# Designing a nanobody against a bacterial DUF86 domain-containing protein

Target sequence: MLDQTLTTNKINDIRNYLDELLPLLKKESREIIDESLVLHTVERLFQLIVDSAIDLNTHIISQSHLAVPADYQSTFIVLGENKILPMEFALEIAPSVGLRNLIVHKYGNVDMKRMVDDIKNNIGDYLQYLKLVSATVINID

Starting nanobody, numbered sequentially along the chain: QVQLQESGGGLVQPGGSLRLSCAASGSSISDYNVGWYRQPPGKQREWVATILPNGKIYYADSVKGRFAISRDNAKNTVYLQMNDLKPEDTAVYYCNAKDYGGSSWGQGTQVTVSS

A model of the two together, with the target as the first chain:
Amino acid sequence: MLDQTLTTNKINDIRNYLDELLPLLKKESREIIDESLVLHTVERLFQLIVDSAIDLNTHIISQSHLAVPADYQSTFIVLGENKILPMEFALEIAPSVGLRNLIVHKYGNVDMKRMVDDIKNNIGDYLQYLKLVSATVINID
Amino acid sequence: QVQLQESGGGLVQPGGSLRLSCAASGSSISDYNVGWYRQPPGKQREWVATILPNGKIYYADSVKGRFAISRDNAKNTVYLQMNDLKPEDTAVYYCNAKDYGGSSWGQGTQVTVSS
């Protein structure tokens, strides 16, 4: 049995972060990089979105009495295996955790334009994630 | 970015077997989610199987127990062993490599299962 208040609150958090991030991503990648407050905000909001999705995945997995996986990418995959997400979509979105790790740890010579471009290219999956998770979790009742 | 070339397709009778290869160049295949997809005649492309960098493997329900995906890192190649082939497995088979930077696709290899 899922705690619908906790799942609804986490879904709303992700939606609010997306509402803040998406307008910033309309800027050209060079413009984002050249303005350090915008860049830091973009990085932080993407990290919050991914981390909140992992937290939501973990909550769903635990409340469904499923084994919590060893790594964060696998939380999406477990949802796919249990038909909470379409398996093909779970496989599509899971690699974005690698981008979140790159942003947080920034080891070596990070290409900042590529990083921002990759954020832009991955963010649409999180809009679809919200749509799918909301349809499955909130509307079960 | 990684380049992919499929091979091993052909004509086979129902109940037969084929082994497809997806040879990669330009990057290590082990860094990607590598999947096989197929496009049956007149239909949309559909997912078949995926192997992750950590070695975990997933299959579409329609091929479970009949198909096996594998990876040989030394040859930078992913394989799809297809057993107990059926007419509905007839399609162009594509290899895909995916990371957070996007997807790379091969050009495809034709598999035809016909008596």

Nothing here is measured experimentally: all structures and binding effects are computational predictions.

## 1. Gly102 to serine

Problem: Would serine in place of Gly102, in CDR3, make the binder better?

Solution: Probably, yes; predicted binding improves, and this mutant becomes the current lead. Glycine has no steady contact, and serine only grazes the target's Arg114 and Asp118. The gain may be indirect: binder Asp99 forms a salt bridge with Arg114, while binder Tyr58 hydrogen-bonds to target Glu81 and packs against Leu91. Binder Tyr100 stops packing against Asp118.

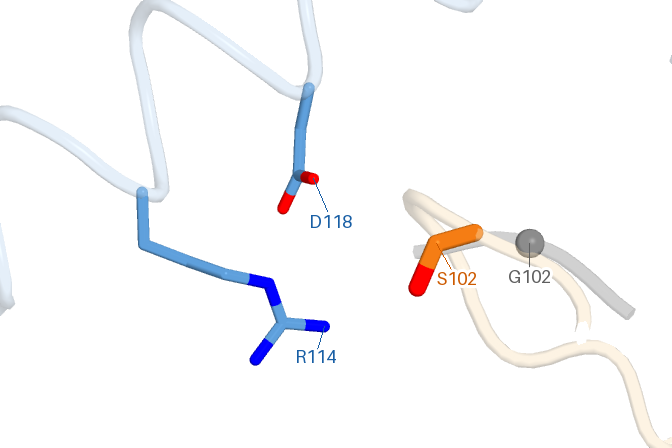
Serine in place of Gly102 near target Arg114 and Asp118, with the old residue gray, the new one orange and the target's residues blue. The close-ups each come from a single predicted structure, whose polar contacts are dashed; the description keeps to bonds found in a majority of the models.

## 2. Tyr100 to leucine

Problem: Is predicted binding enhanced by leucine in place of Tyr100, in CDR3?

Solution: No, it is essentially unaltered, and the lead stands. Leucine keeps tyrosine's packing against the target's Gly98 and Leu99 but no longer reaches Leu102. A new hydrogen bond from binder Ser102 to target Asp118 may offset that loss.

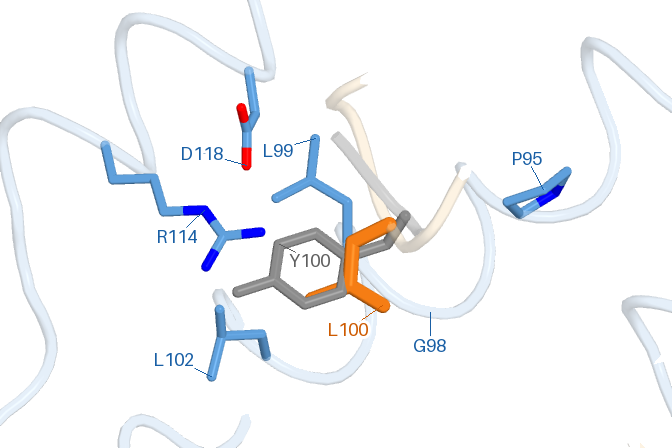
Leucine in place of Tyr100, with target Gly98, Leu99 and Leu102.

## 3. Asp99 to glutamine

Problem: With glutamine in place of Asp99, in CDR3, is predicted binding increased, decreased or unchanged?

Solution: About unchanged, so aspartate stays. Neutral glutamine gives up the salt bridge with target Arg114 and only brushes it. Hydrogen bonds from binder Lys98 to the backbone of target Glu92, and from binder Ser102 to Asp118, may compensate.

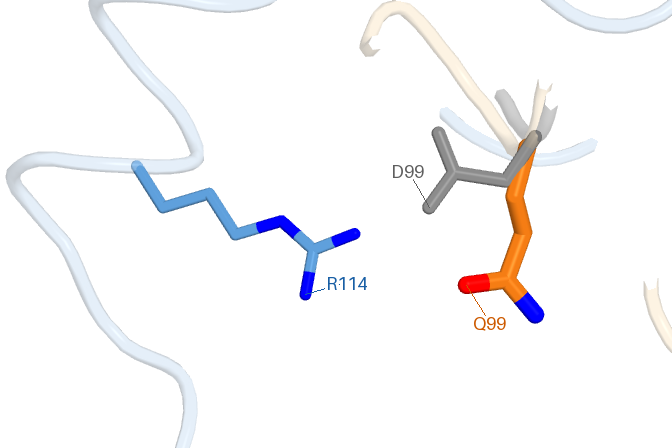
Glutamine in place of Asp99, with target Arg114.

## 4. Gly101 to threonine

Problem: Would threonine in place of Gly101, in CDR3, improve the binder?

Solution: Probably, yes; it is predicted to bind better and becomes the current lead, keeping Ser102. Glycine's backbone hydrogen-bonds to target Asn122. Threonine instead packs against and hydrogen-bonds to Asp118, whose carboxylate suits a hydroxyl partner.

The pose also shifts. Binder Asn33 gains a hydrogen bond to target Gln73, and Tyr100 regains its packing against Asp118. Binder Tyr58 moves its hydrogen bond from target Glu81 to Ser74 and leaves Met87 and Leu91.

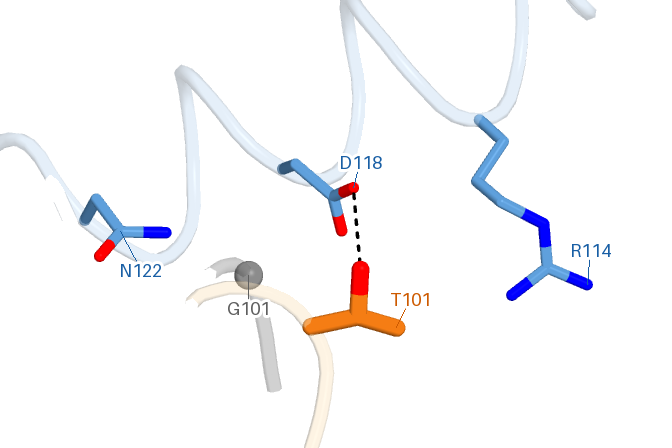
Threonine in place of Gly101, with target Asp118 and Asn122.

## 5. Leu52 to tyrosine

Problem: Does tyrosine in place of Leu52, in CDR2, enhance predicted binding?

Solution: No, it is greatly diminished, and leucine stays. Leucine rests against target Ile77, while tyrosine spreads over Gln73, Ile77 and Leu91. Despite this broader packing, binder Asn33 loses its hydrogen bond to Gln73, so the ring may disturb a fit that suits leucine.

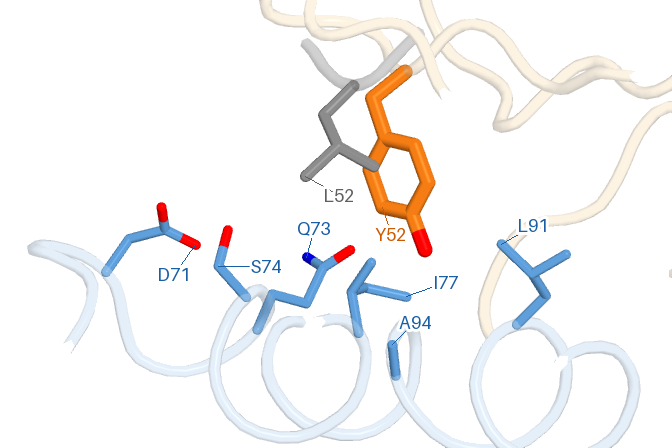
Tyrosine in place of Leu52, with target Gln73, Ile77 and Leu91.

## 6. Thr101 to leucine

Problem: Classify the predicted effect of leucine in place of Thr101: is binding increased, decreased or unchanged?

Solution: Sharply decreased, so threonine stays. Leucine has no hydroxyl to offer target Asp118 and only skims it and Arg114. The pose shifts: binder Tyr58 returns to target Glu81, Met87 and Leu91, and the hydrogen bonds to Gln73 and Ser74 disappear. Threonine's polar contact plausibly helps hold the lead's arrangement.

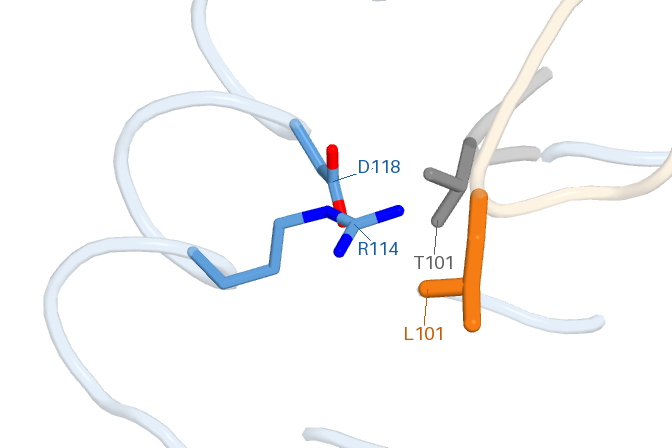
Leucine in place of Thr101, with target Arg114 and Asp118.

## 7. Tyr100 to tryptophan

Problem: Would tryptophan in place of Tyr100 make a better binder?

Solution: Probably not; it looks far worse and is set aside. Tryptophan keeps the packing against target Gly98 and Leu99 and the backbone hydrogen bond to Asn122, but trades Leu102 and Asp118 for Pro95. The pose shifts, breaking the hydrogen bonds to target Gln73 and Ser74. The larger ring seems a poorer fit.

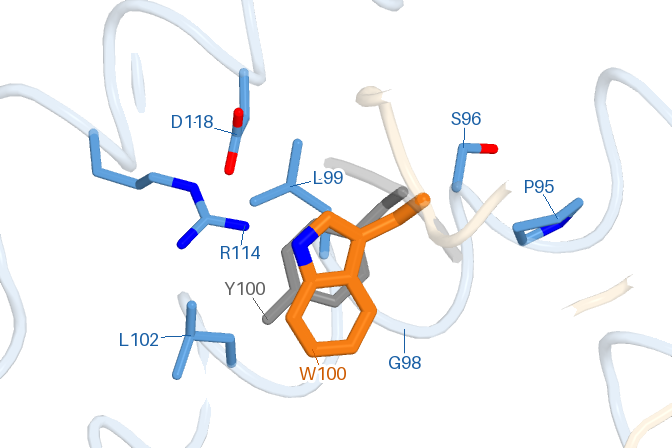
Tryptophan in place of Tyr100, with target Pro95, Gly98, Leu99, Leu102 and Asp118.

## 8. Tyr100 to leucine, alongside Thr101

Problem: Now that the lead carries Thr101, is predicted binding enhanced by leucine in place of Tyr100?

Solution: No, it is strongly diminished, and tyrosine stays. Leucine packs only against target Gly98, losing Leu99, Leu102, Asp118 and the backbone bond to Asn122. The pose shifts, and a new salt bridge from binder Lys56 to target Glu81 does not rescue it. This mutation is neutral in mutant 2, which has Gly101, so the arrangement that comes with Thr101 appears to depend more on tyrosine.

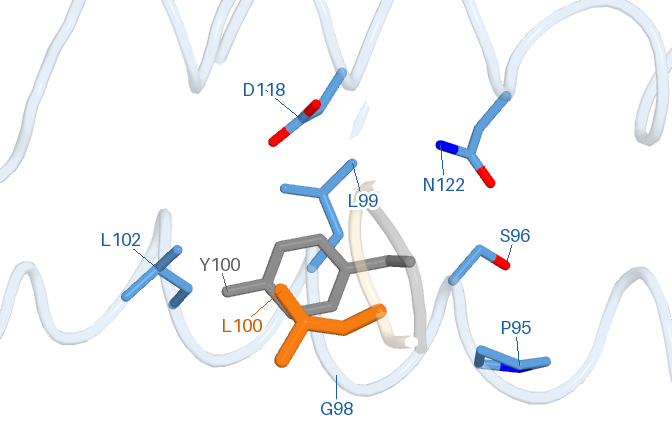
Leucine in place of Tyr100, with target Gly98, Leu99, Leu102, Asp118 and Asn122.

## 9. Lys56 to arginine

Problem: Does arginine in place of Lys56, in CDR2, increase predicted binding, decrease it or leave it unchanged?

Solution: It is essentially unchanged, and the lead stands. Lysine only grazes target Asp71 and Ser74, and arginine adds a glancing touch on Pro69. Both are long and positive, yet neither forms a salt bridge with Asp71.

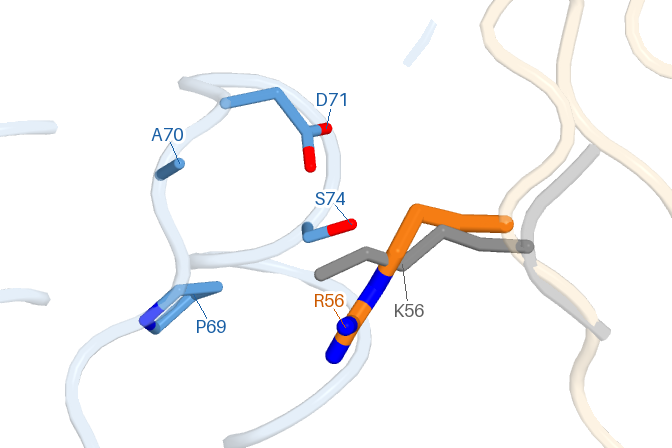
Arginine in place of Lys56, with target Pro69, Asp71 and Ser74.

## 10. Asp99 to tyrosine

Problem: Would tyrosine in place of Asp99 make the binder better?

Solution: Probably not; predicted binding is much worse, so aspartate stays. In the current lead, aspartate only brushes target Pro95, and tyrosine finds no steady contact. The pose shifts, the hydrogen bonds to target Gln73 and Ser74 go, and binder Lys98 stops packing against Glu92. Position 99 may matter through the shape it gives CDR3.

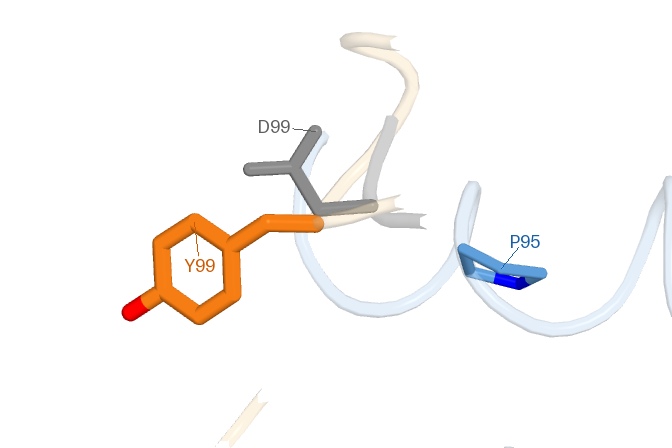
Tyrosine in place of Asp99, with target Pro95.

## 11. Tyr100 to asparagine

Problem: Is binding expected to be enhanced by asparagine in place of Tyr100?

Solution: No, it is greatly diminished, and the mutant is dropped. Asparagine hydrogen-bonds to target Gln73 and, backbone to backbone, to Leu99, but keeps only Gly98 as a packing partner. The pose shifts, and binder Thr101 loses its bond to Asp118. Polar contacts apparently cannot replace a ring lying across this largely nonpolar patch.

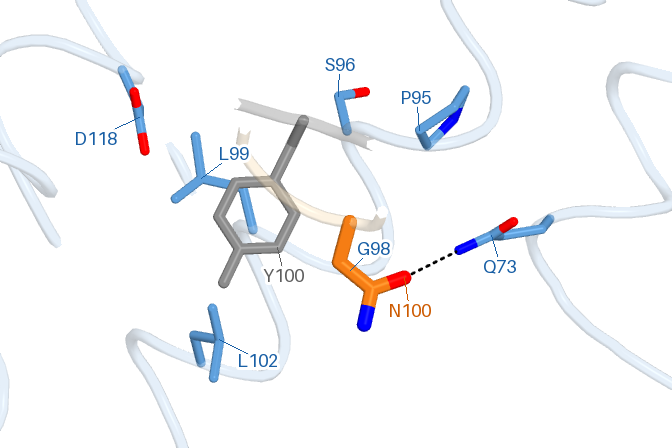
Asparagine in place of Tyr100, with target Gln73, Gly98, Leu99 and Leu102.

## 12. Leu52 to lysine

Problem: Is predicted binding increased, decreased or unchanged by lysine in place of Leu52?

Solution: Markedly decreased, so leucine stays. Lysine abandons the packing against target Ile77 and merely grazes Asp71, Gln73 and Ser74. Binder Asn33 again loses its bond to Gln73. A flexible, charged side chain seems a poor substitute beside a hydrophobic isoleucine.

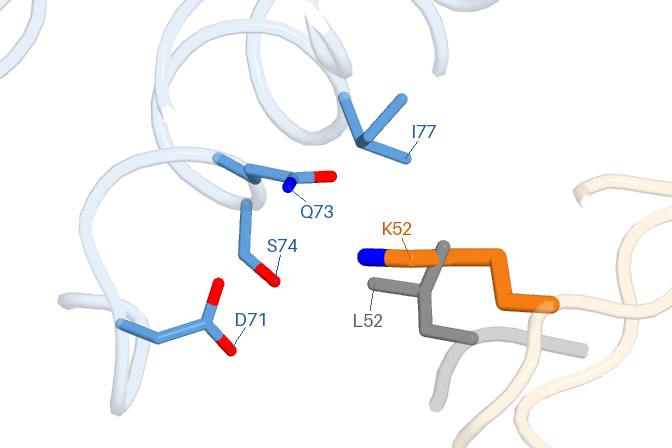
Lysine in place of Leu52, with target Asp71, Gln73, Ser74 and Ile77.

## 13. Leu52 to proline

Problem: Would proline in place of Leu52 improve the binder?

Solution: Probably not; it looks far worse and is not kept. Proline loses target Ile77 and makes no steady contact, and binder Asn33 lets go of Gln73. Although nonpolar, proline is probably too short, and its rigid backbone may reshape CDR2.

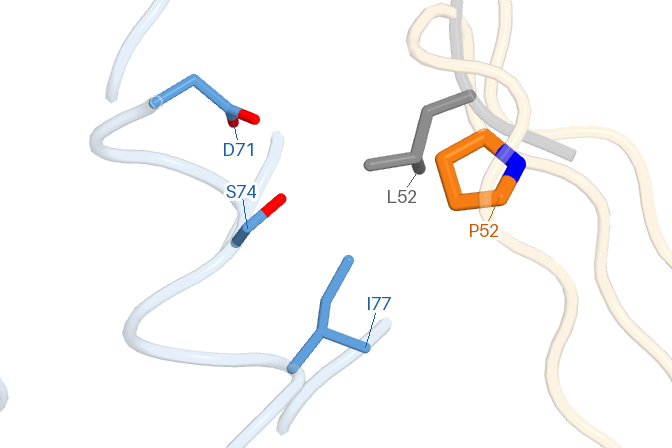
Proline in place of Leu52, with target Asp71, Ser74 and Ile77.

## 14. Lys56 to serine

Problem: Is predicted binding enhanced by serine in place of Lys56?

Solution: Yes, it is enhanced, and this mutant becomes the current lead, retaining Thr101 and Ser102. Like lysine, serine only brushes target Asp71 and Ser74. Binder Thr101 stops packing against Asp118 but keeps its hydrogen bond. The contacts do not explain the gain; perhaps shedding a long, charged side chain without a firm partner helps.

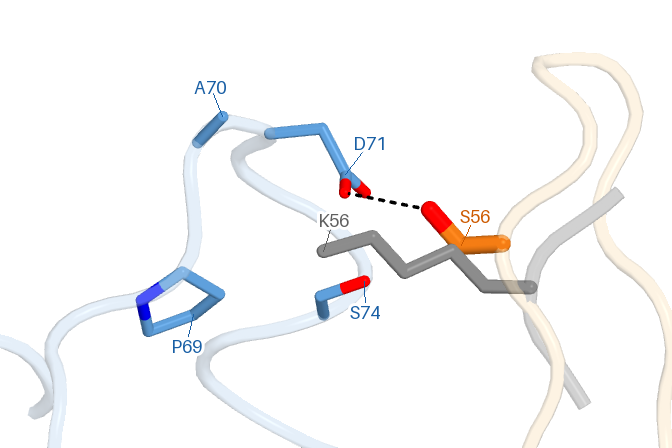
Serine in place of Lys56, with target Asp71 and Ser74.

## 15. Asn33 to glutamine

Problem: Classify predicted binding with glutamine in place of Asn33, in CDR1, as increased, decreased or unchanged.

Solution: About unchanged, so asparagine stays. The longer amide keeps the hydrogen bond to target Gln73, adds one to the backbone of Leu91 and packs against Pro95. However, binder Leu52 moves from target Ile77 to Gln73 and Ser74, which may cancel the benefit.

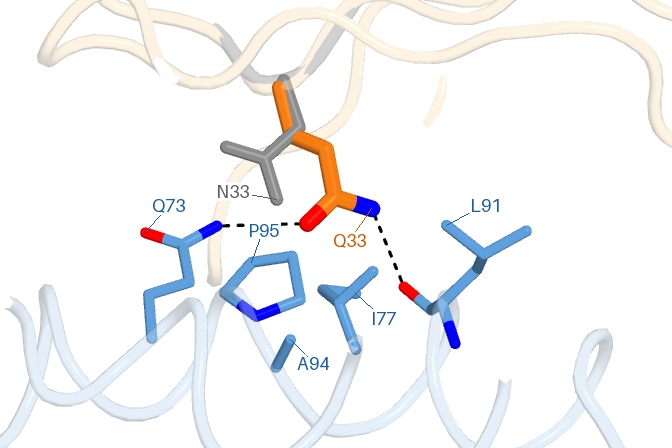
Glutamine in place of Asn33, with target Gln73, Leu91 and Pro95.

## 16. Tyr100 to aspartate

Problem: Would aspartate in place of Tyr100 make the binder better?

Solution: Probably not; predicted binding is far worse, and tyrosine stays. Aspartate hydrogen-bonds to target Gln73 and packs against Gly98, but loses Leu99, Asp118 and the backbone bond to Asn122. As the pose shifts, binder Asn33, Leu52 and Asn54 lose their holds on target Gln73, Ile77 and Asp71, respectively. Like asparagine, it seems too small and polar to cover the patch.

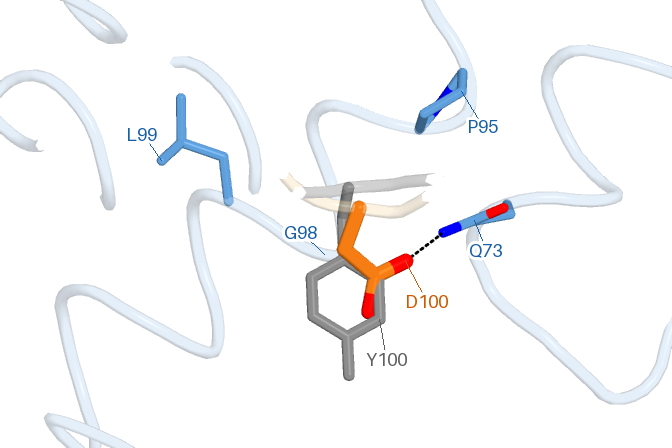
Aspartate in place of Tyr100, with the old binder laid onto the new pose and target Gln73, Gly98 and Leu99 drawn.

## 17. Asp99 to glutamate

Problem: Does glutamate in place of Asp99 enhance predicted binding?

Solution: No, it is greatly diminished, and aspartate stays. Both acids only graze target Pro95, but with glutamate, binder Thr101 loses its hydrogen bond to Asp118. The extra length may unsettle CDR3 in this lead, although similarly sized glutamine is tolerated in mutant 3, before Thr101 is present.

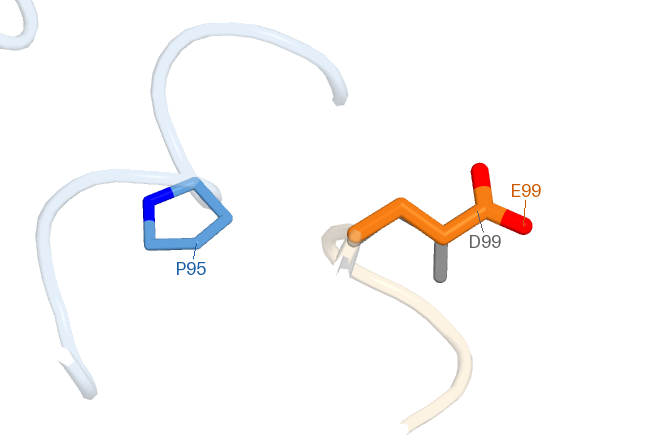
Glutamate in place of Asp99, with target Pro95.

## The best design

Mutant 14 is the best overall, combining serine in place of Lys56, threonine in place of Gly101 and serine in place of Gly102. It is predicted to bind far better than the starting nanobody, with a confidently modelled interface.

Final sequence: QVQLQESGGGLVQPGGSLRLSCAASGSSISDYNVGWYRQPPGKQREWVATILPNGSIYYADSVKGRFAISRDNAKNTVYLQMNDLKPEDTAVYYCNAKDYTSSSWGQGTQVTVSS

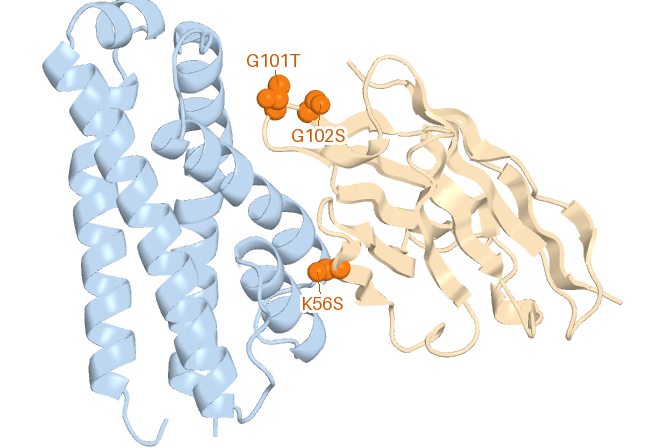
The final complex, with the target pale blue, the binder pale orange and the side chains that differ from the start as orange spheres.

## What the target wants

In CDR3, the predictions favor tyrosine at 100, packing against target Gly98, Leu99 and Asp118 while its backbone bonds to Asn122. They favor threonine at 101, offering a hydroxyl to Asp118, and serine over glycine at 102. Binder Lys98 forms a salt bridge with target Glu92 and packs against Pro95.

Elsewhere, the modelled interface uses leucine at 52 against target Ile77 and an amide at 33 for Gln73, with serine preferred to a long positive side chain at 56. Binder Trp47 covers target Met87 and Leu91, Thr50 meets Leu91, Asn54 bonds to Asp71, and Tyr58 bonds to Ser74 while packing against Ile77 and Glu81. These framework and CDR2 residues, like Lys98, are never mutated, so their alternatives are untested.

With Thr101 present, the predictions argue against larger, smaller or charged replacements for Tyr100, tyrosine or glutamate at 99, and tyrosine, lysine or proline at 52. They also disfavor leucine at 101. Extra local contacts are not enough if a mutation costs the hydrogen bonds to target Gln73 or Asp118.